# Designing a minibinder against a putative adenylate kinase

The target is a putative adenylate kinase from Methanobacteriales.

Target sequence: MIILLTGTPGTGKSTISPLLADKLGCQLVDVNHLVEEKHLYTGLDPEKNYKIVDMEALEDELSQIVSNQDDQKGDSSKGCIIIEGHLSHYFPRADLVIVFRTEPKVLGDRLQKRDWKESKVRENLEAEALDICTWEAHQIHGSRVHEVETTKITPEETIDIILDIVNGKKSFPVGEIDFSGYLGC

Starting binder sequence: QFPYEIELEDPEDRRAFEEFLEYAEEQGVKIDEFLFKQFQNVFKNLLKEGFSPEETKELMKKFVKRYFLQ

The two are predicted to dock like this:
């Protein structure tokens, strides 16, 4: 079973992912850590040296990790892997994709605590208000995508919702969350 | 034409939204039911904030360029 956890930065996916992995007995893959550890970047601008992720190399690394999980026999749940990161939904192999959603006003409060330029914060809030992460995930994974709103719920409540999705007890299809009222300001 | 219902009543609002949809399609955006609903919601909210139909159309085009193209 392959579960992708994605969403705009600050929506709570990194808080939830280790707890969910423990509850399900899944291997957890942190995409940001993997990219940094394996240096999965395209070429560098000499003056900018900005980290442009090599998406083909990332897909290859994730494919190898999934294949190694299938070959290993051990104490872990067979065939269970969680891949977490705002780029995780670009991996084309998934049984389930969870897009974390947070109201842009609340998300802005969380992101202002980071050492980011105001323009970067604003871009992330616009992207959240425009459903960009959900739209990108839906283009690749279709009906496997569920949206989980984390604005006013605890990590425990979030995990319970996701467990219900995993067990087929609940469904949260795309298109039910509208944050577009944030735009224009 | 799109198979989805346009909920805008004002003829200038409808025309601006239709022109925006044509622009997005020309840029290669595949507009399914999910994206159509989202685009209409954004358009309606910008009109409510006091943007003119033309201003709204131009702002929506900027969002397409920034967030919906490769």
């Amino acid at each position: 079973m392959i579960i992708l956890l994605t969403g705009t930065p600050g929506t709570g996916k990194s808080t939830i992912s280790p707890l969910l992995a423990d509850k399900l007995g899944c291997q957890l893959v942190d995409v940001n850590h993997l990219v940094e550890e394996k240096h999965l970047y395209t070429g560098l601008d000499p003056e900018k040296n900005y980290k442009i992720v090599d998406m083909e190399a990332l897909e290859d690394e994730l494919s190898q990790i999934v294949s190694n999980q299938d070959d290993q026999k051990g104490d872990s749940s067979k065939g269970c892997i969680i891949i977490e990161g705002h780029l995780s939904h670009y991996f084309p192999r998934a049984d389930l994709v969870i897009v974390f959603r947070t109201e842009p006003k609340v998300l802005g409060d969380r992101l202002q605590k980071r050492d980011w330029k105001e323009s970067k914060v604003r871009e992330n809030l616009e992207a959240e208000a425009l459903d960009i992460c959900t739209w990108e995930a839906h283009q690749i994974h279709g009906s496997r995508v569920h949206e989980v709103e984390t604005t006013k719920i605890t990590p425990e409540e979030t995990i319970d919702i996701i467990l219900d999705i995993v067990n087929g007890k609940k469904s949260f299809p795309v298109g039910e969350i509208d944050f577009s009222g944030y735009l224009g300001c | 034409q799109f198979p989805y219902e346009i909920e805008l009543e004002d003829p200038e609002d409808r025309r601006a939204f239709e022109e925006f949809l044509e622009y997005a399609e020309e840029q290669g955006v595949k507009i399914d039911e999910f994206l159509f609903k989202q685009f209409q919601n954004v358009f309606k909210n910008l009109l409510k904030e006091g943007f003119s139909p033309e201003e709204t159309k131009e702002l929506m085009k900027k969002f397409v360029k920034r967030y919906f193209l490769q």

Every structure and binding effect here is predicted by computer rather than measured.

## Round 1

What happens with histidine in place of the binder's Gln38 and asparagine in place of its Leu46, both on helix 2? Gln38 hydrogen-bonds to the backbone of target Ala129 and rests against Asp131, while Leu46 grazes target Leu183 and Gly184.

Prediction: The variant ranks far worse than the start, which remains the current lead. No reliable bound structure emerges, and neither mutation can be blamed separately.

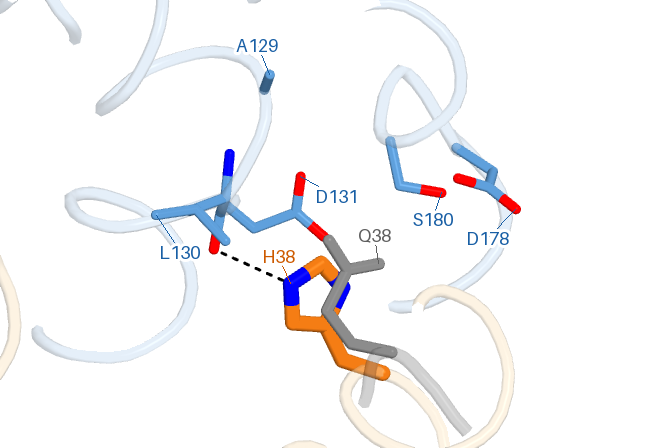
Histidine (orange) in place of Gln38 (gray), with target residues including Ala129 and Asp131 in blue. Dashes in these pictures mark polar contacts in a single prediction; only those that persist from model to model count as bonds in the text.

## Round 2

On binder helix 3, Phe63 lies against target Leu130 and Leu183. How does tyrosine in place of Phe63 fare?

Prediction: Computed binding goes up, and this becomes the current lead. The ring still covers both nonpolar leucines, so the contacts do not explain the gain.

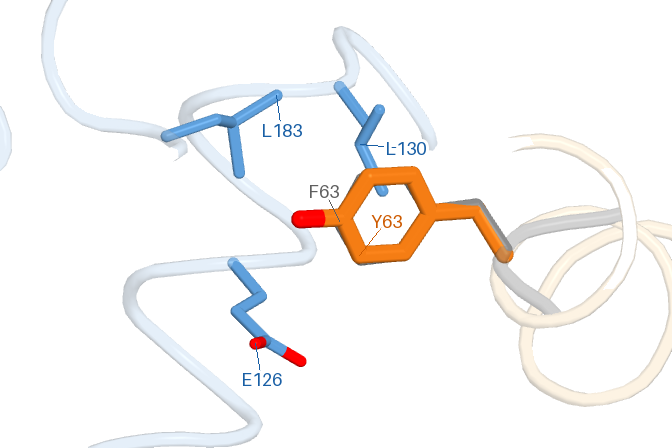
Tyrosine in place of Phe63, with target Glu126, Leu130 and Leu183.

## Round 3

Binder Tyr67, on helix 3, hydrogen-bonds to target Glu126 and contacts Ala127, Leu130 and Ile132. What does histidine in place of Tyr67 do?

Prediction: It is predicted to weaken binding sharply, leaving the binder's placement uncertain. A smaller, more polar ring probably covers this largely hydrophobic patch poorly.

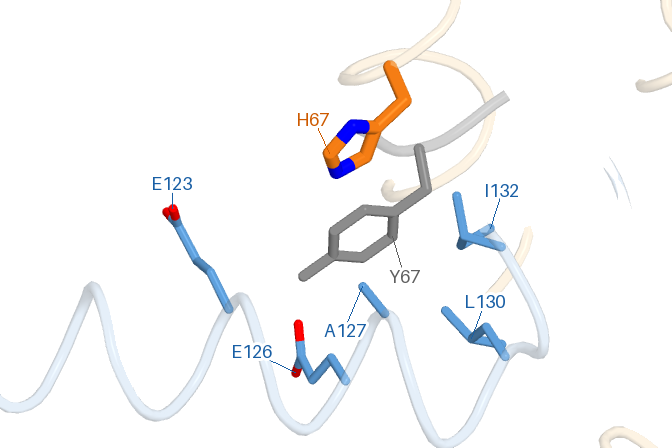
Histidine in place of Tyr67, overlaid on the earlier pose, with target Glu126, Leu130 and Ile132.

## Round 4

On binder helix 2, Phe34 nestles against target Thr134, Trp135, Val174 and Gly175. What follows from histidine in place of Phe34?

Prediction: The design ranks far worse than the current lead and yields no dependable complex. The target's tryptophan and valine likely favor a larger, less polar ring.

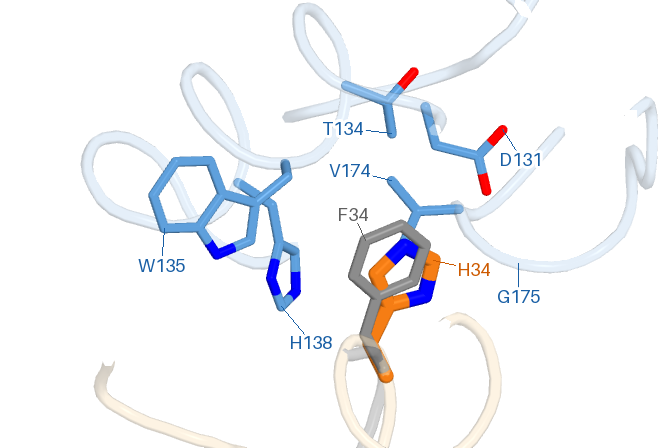
Histidine in place of Phe34, overlaid on the earlier pose, with target Thr134, Trp135 and Val174.

## Round 5

Binder Asn41, on helix 2, only brushes target Asp178 and Ser180. How does histidine in place of Asn41 compare?

Prediction: It underperforms in silico. His41 rests on target Asp178 and hydrogen-bonds to it, while binder Gln38 trades packing against target Asp131 for a hydrogen bond. The new bonds may not repay the cost of displacing water.

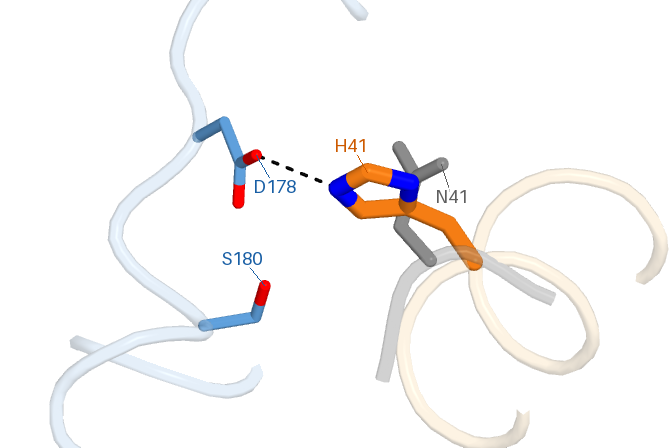
Histidine in place of Asn41, with target Asp178 and Ser180.

## Round 6

What is the effect of alanine in place of Val42, a residue of binder helix 2 that touches target Leu130 and Leu183?

Prediction: The variant ranks better and becomes the current lead. Ala42 scarcely reaches target Ser180 and Leu183, but binder Asn41 gains a backbone hydrogen bond to Ser180, and binder Asn45 settles against target Ser180 and Gly181. Less bulk may let the helix sit closer.

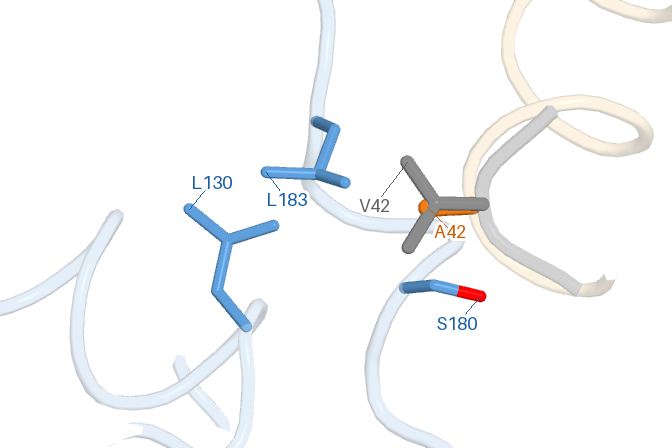
Alanine in place of Val42, with target Leu130, Ser180 and Leu183.

## Round 7

Binder Gln38 now touches and hydrogen-bonds to target Asp131, and binder Arg66, on helix 3, forms a salt bridge with target Glu126. What about threonine in place of Gln38 with lysine in place of Arg66?

Prediction: The pair outperforms the current lead in silico and is carried forward. Thr38 keeps the Asp131 interactions and adds contact with target Leu130, while Lys66 bridges to both target Glu123 and Glu126. Either the added packing or the extra charge pairing could be responsible.

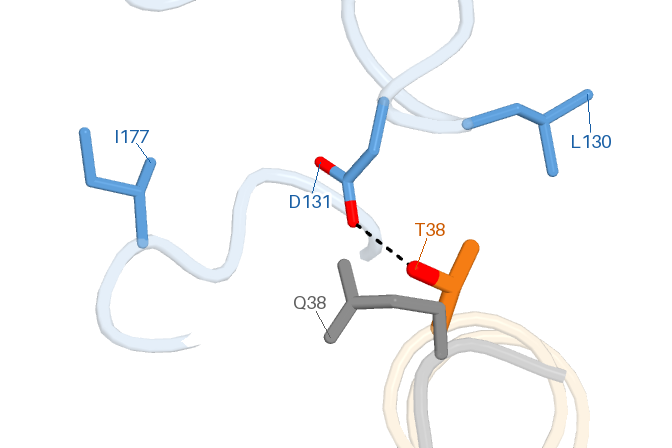
Threonine in place of Gln38, with target Leu130, Asp131 and Ile177.

## Round 8

Binder Phe34 contacts target Asp131, Thr134, Trp135, Val174 and Gly175. What changes with tyrosine in place of Phe34?

Prediction: Computed binding goes down. Tyr34 adds a hydrogen bond to Asp131 and reaches target His138. Among other shifts, however, binder Thr38 leaves target Leu130 and binder Asn45 loses its bonds to the target backbone. Accommodating the hydroxyl may nudge helix 2 aside.

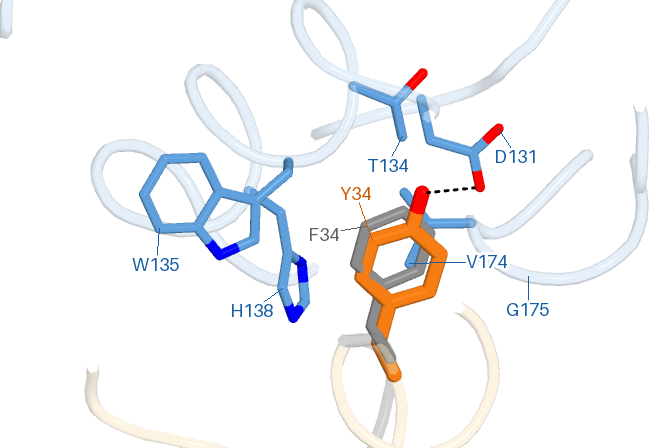
Tyrosine in place of Phe34, with target Asp131, Trp135 and His138.

## Round 9

Binder Asn41 touches target Asp178 and makes a backbone hydrogen bond to Ser180, while binder Leu46 meets target Leu183. How do histidine in place of Asn41 and tyrosine in place of Leu46 perform together?

Prediction: They rank worse. His41 keeps the same contacts and Tyr46 adds target Gly184, but binder Phe51 loses Gly184 and binder Tyr63 loses Leu183. The tyrosine may crowd its neighbors, though His41 was already unfavorable alone.

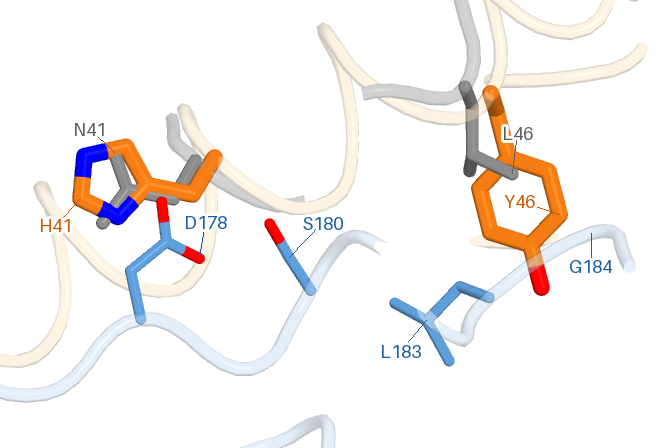
Histidine in place of Asn41 and tyrosine in place of Leu46, with target Asp178, Ser180, Leu183 and Gly184.

## Round 10

Phe51, in a binder loop, rests on target Gly184, and binder Lys66 pairs with target Glu123 and Glu126. What comes of alanine in place of Phe51 and glycine in place of Lys66?

Prediction: Computed binding is about unchanged, and the current lead stays. Neither new residue keeps a steady target contact, while binder Tyr67 gains target Ala127. The salt bridges seem dispensable, perhaps because water competes for the charges.

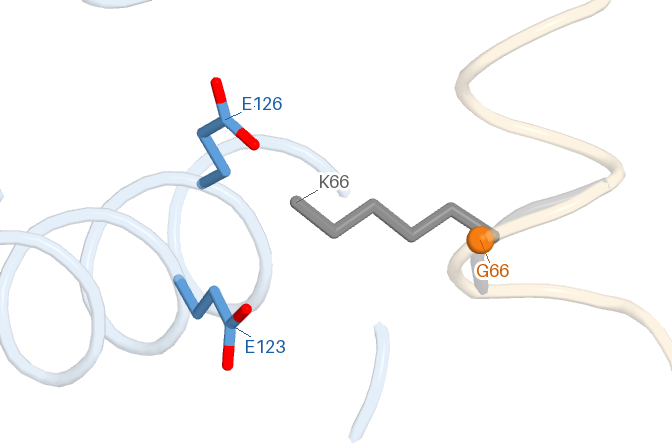
Glycine in place of Lys66, with target Glu123 and Glu126.

## Round 11

On binder helix 2, Asn45 hydrogen-bonds to the backbone of target Ser180 and Leu183 and touches Gly181. What does histidine in place of Asn45 bring?

Prediction: It ranks about the same and is not kept. His45 contacts the same stretch, bonding to the backbone of Gly181 and Leu183, so one polar side chain apparently stands in for the other.

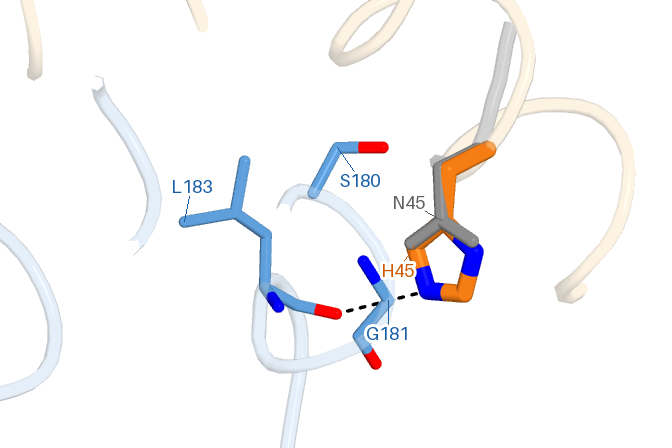
Histidine in place of Asn45, with target Ser180, Gly181 and Leu183.

## Round 12

Binder Asn41 still lies against target Asp178, with a backbone hydrogen bond to Ser180. How does arginine in place of Asn41 fare?

Prediction: Computed binding holds roughly level, so Asn41 stays. Arg41 adds salt bridges to target Asp131 and Asp178 and bonds to the backbone of Gly175 and Ile177. Dehydrating and immobilizing a long, charged side chain may cancel those gains.

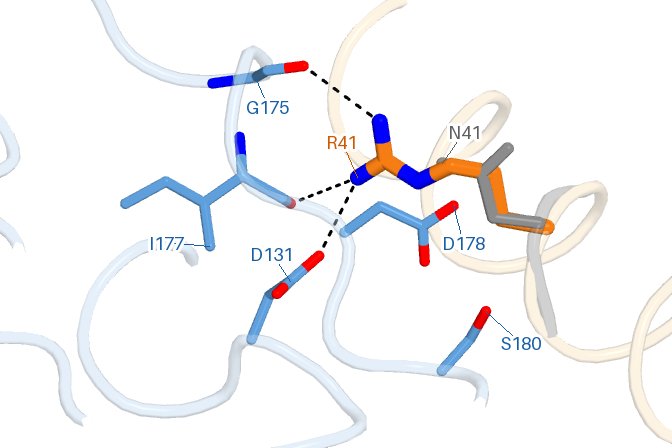
Arginine in place of Asn41, with target Asp131, Gly175, Ile177 and Asp178.

## Round 13

Binder Phe34 covers the patch around target Trp135 and Val174, and binder Tyr67 meets target Glu126, Leu130 and Ile132. What happens with asparagine in place of both Phe34 and Tyr67?

Prediction: Computed binding drops steeply, and no trustworthy bound arrangement is found. Small amides probably cannot replace the rings' hydrophobic surface, though each mutation's share is unknown.

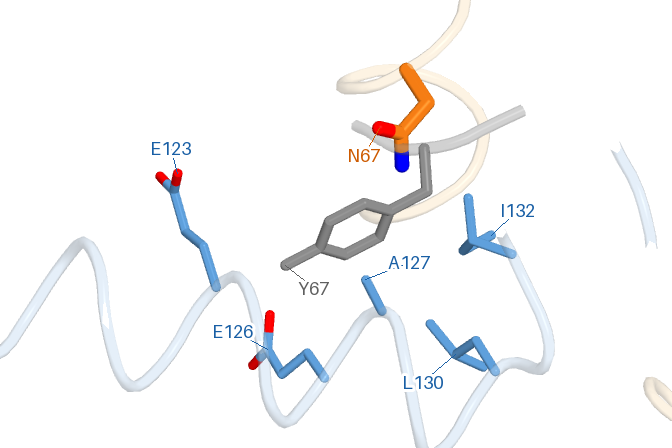
Asparagine in place of Tyr67, overlaid on the earlier pose, with target Glu126, Leu130 and Ile132.

## Round 14

Binder Tyr67 hydrogen-bonds to target Glu126 and leans on Leu130 and Ile132. How does phenylalanine in place of Tyr67 compare?

Prediction: The two rank about equally, and tyrosine is retained. Phe67 loses the hydrogen bond but keeps the packing and also touches target Glu123 and Ala127. The ring appears to matter more than its hydroxyl.

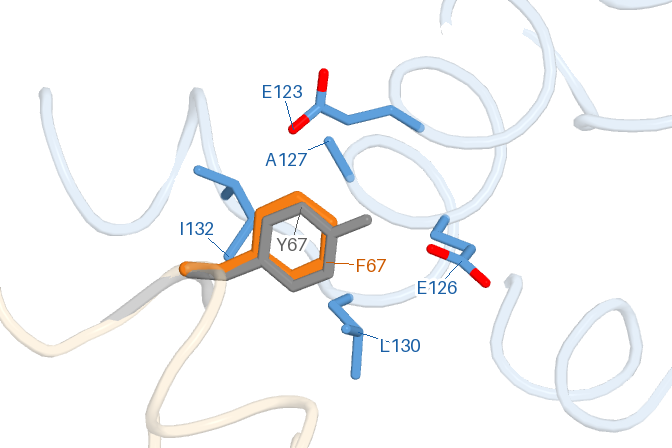
Phenylalanine in place of Tyr67, with target Glu123, Glu126, Ala127, Leu130 and Ile132.

## Round 15

On binder helix 2, Leu35 sits against target Trp135. What does tyrosine in place of Leu35 do?

Prediction: It underperforms heavily in silico. Tyr35 keeps Trp135 and bonds to the backbone of target Leu130. Meanwhile, binder Asn45 exchanges its bonds to the target backbone for one to the Ser180 side chain, and binder Phe51 leaves target Gly184. The bulkier ring may tilt the helix.

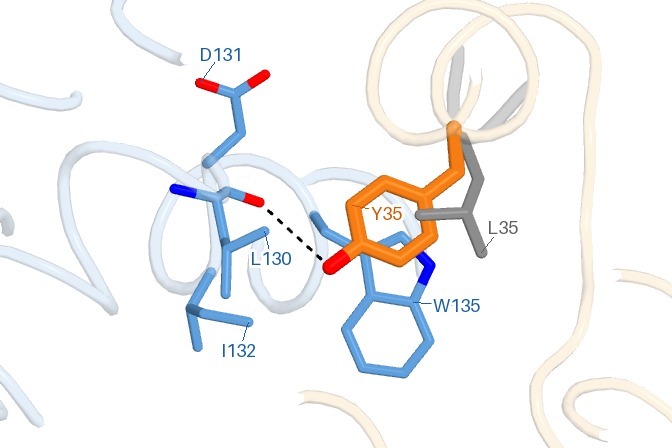
Tyrosine in place of Leu35, with target Leu130 and Trp135.

## Round 16

Binder Lys62, on helix 3, has no lasting contact with the target. What follows from glutamate in place of Lys62?

Prediction: The ranking hardly moves, and the current lead stands. Glu62 also makes no stable contact, which likely explains why reversing the charge is tolerated.

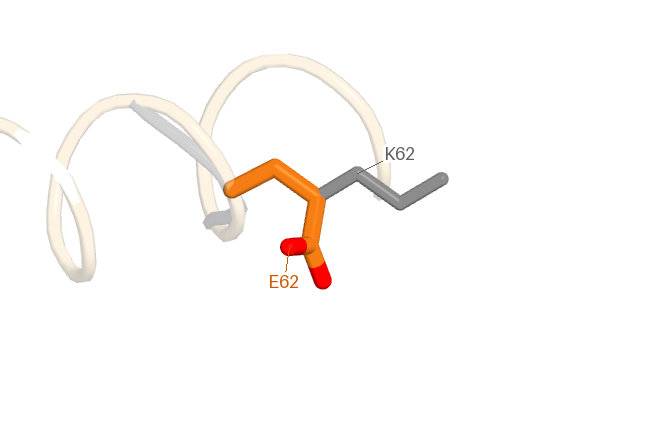
Glutamate in place of Lys62, with no target residue close enough to draw.

## Round 17

What is the effect of lysine in place of Phe51, the binder loop residue resting on target Gly184?

Prediction: Computed binding stays about the same, and the mutation is not adopted. Lys51 only skims Gly184, suggesting that this contact contributes little.

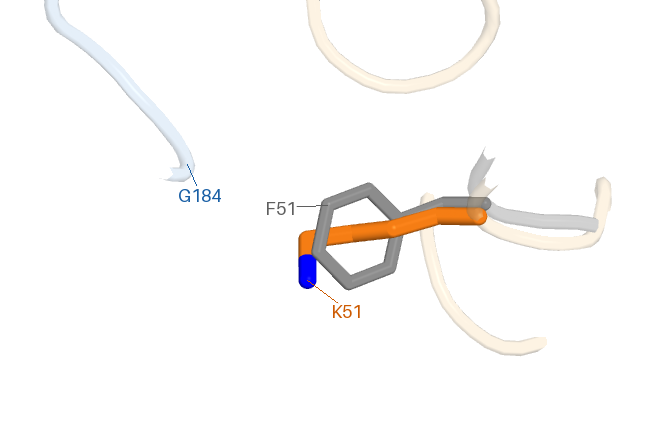
Lysine in place of Phe51, with target Gly184.

## Round 18

Binder Tyr67 lies across target Glu126, Leu130 and Ile132. How does alanine in place of Tyr67 perform?

Prediction: It is predicted to weaken binding greatly. Ala67 reaches only Ile132, and binder Asn41 and Asn45 lose backbone hydrogen bonds with target Ser180. New bonds, including binder Lys30 to target Trp135 and binder Asp32 to target Gln139, apparently cannot make up for the ring.

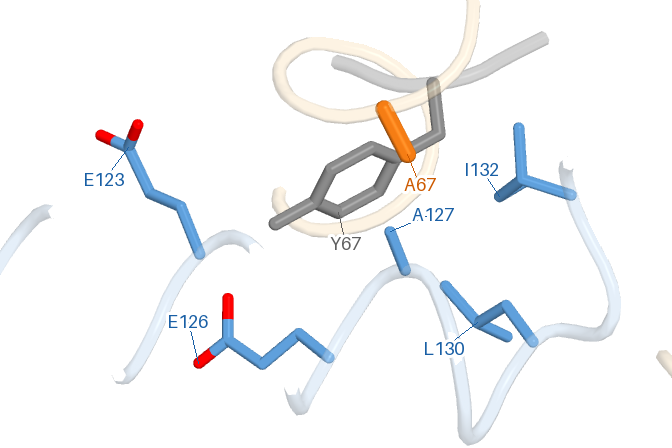
Alanine in place of Tyr67, with target Glu126, Leu130 and Ile132.

## The best design

The design from round 7 is the best overall. It ranks far better than the start and has a confidently predicted interface. It carries threonine in place of Gln38, alanine in place of Val42, tyrosine in place of Phe63 and lysine in place of Arg66.

Final sequence: QFPYEIELEDPEDRRAFEEFLEYAEEQGVKIDEFLFKTFQNAFKNLLKEGFSPEETKELMKKYVKKYFLQ

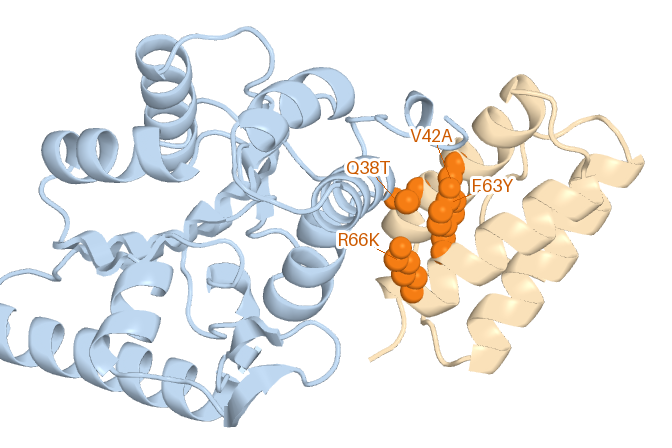
The final complex, with the target pale blue, the binder pale orange and side chains that differ from the start as orange spheres.

## What this target wants from a binder

The predictions favor hydrophobic anchors on both contacting helices. On binder helix 2, these are phenylalanine at 34, against target Trp135 and Val174, and leucine at 35, also against Trp135. On helix 3, tyrosine or phenylalanine at 67 covers target Leu130 and Ile132, and tyrosine is preferred to phenylalanine at 63.

Farther along binder helix 2, they favor a small alanine at 42, asparagine or arginine at 41, and asparagine or histidine at 45 to bond with the target backbone. Threonine at 38 appears to suit target Leu130 and Asp131, although it was never tested alone. Binder positions 51, 62 and 66 tolerate the changes tried.

The predictions argue against histidine at binder positions 34, 41 or 67, tyrosine at 34 or 35, and a small residue at 67. Extra hydrogen bonds or salt bridges do not by themselves raise computed binding, so preserving the anchors and the fit of helix 2 appears to come first.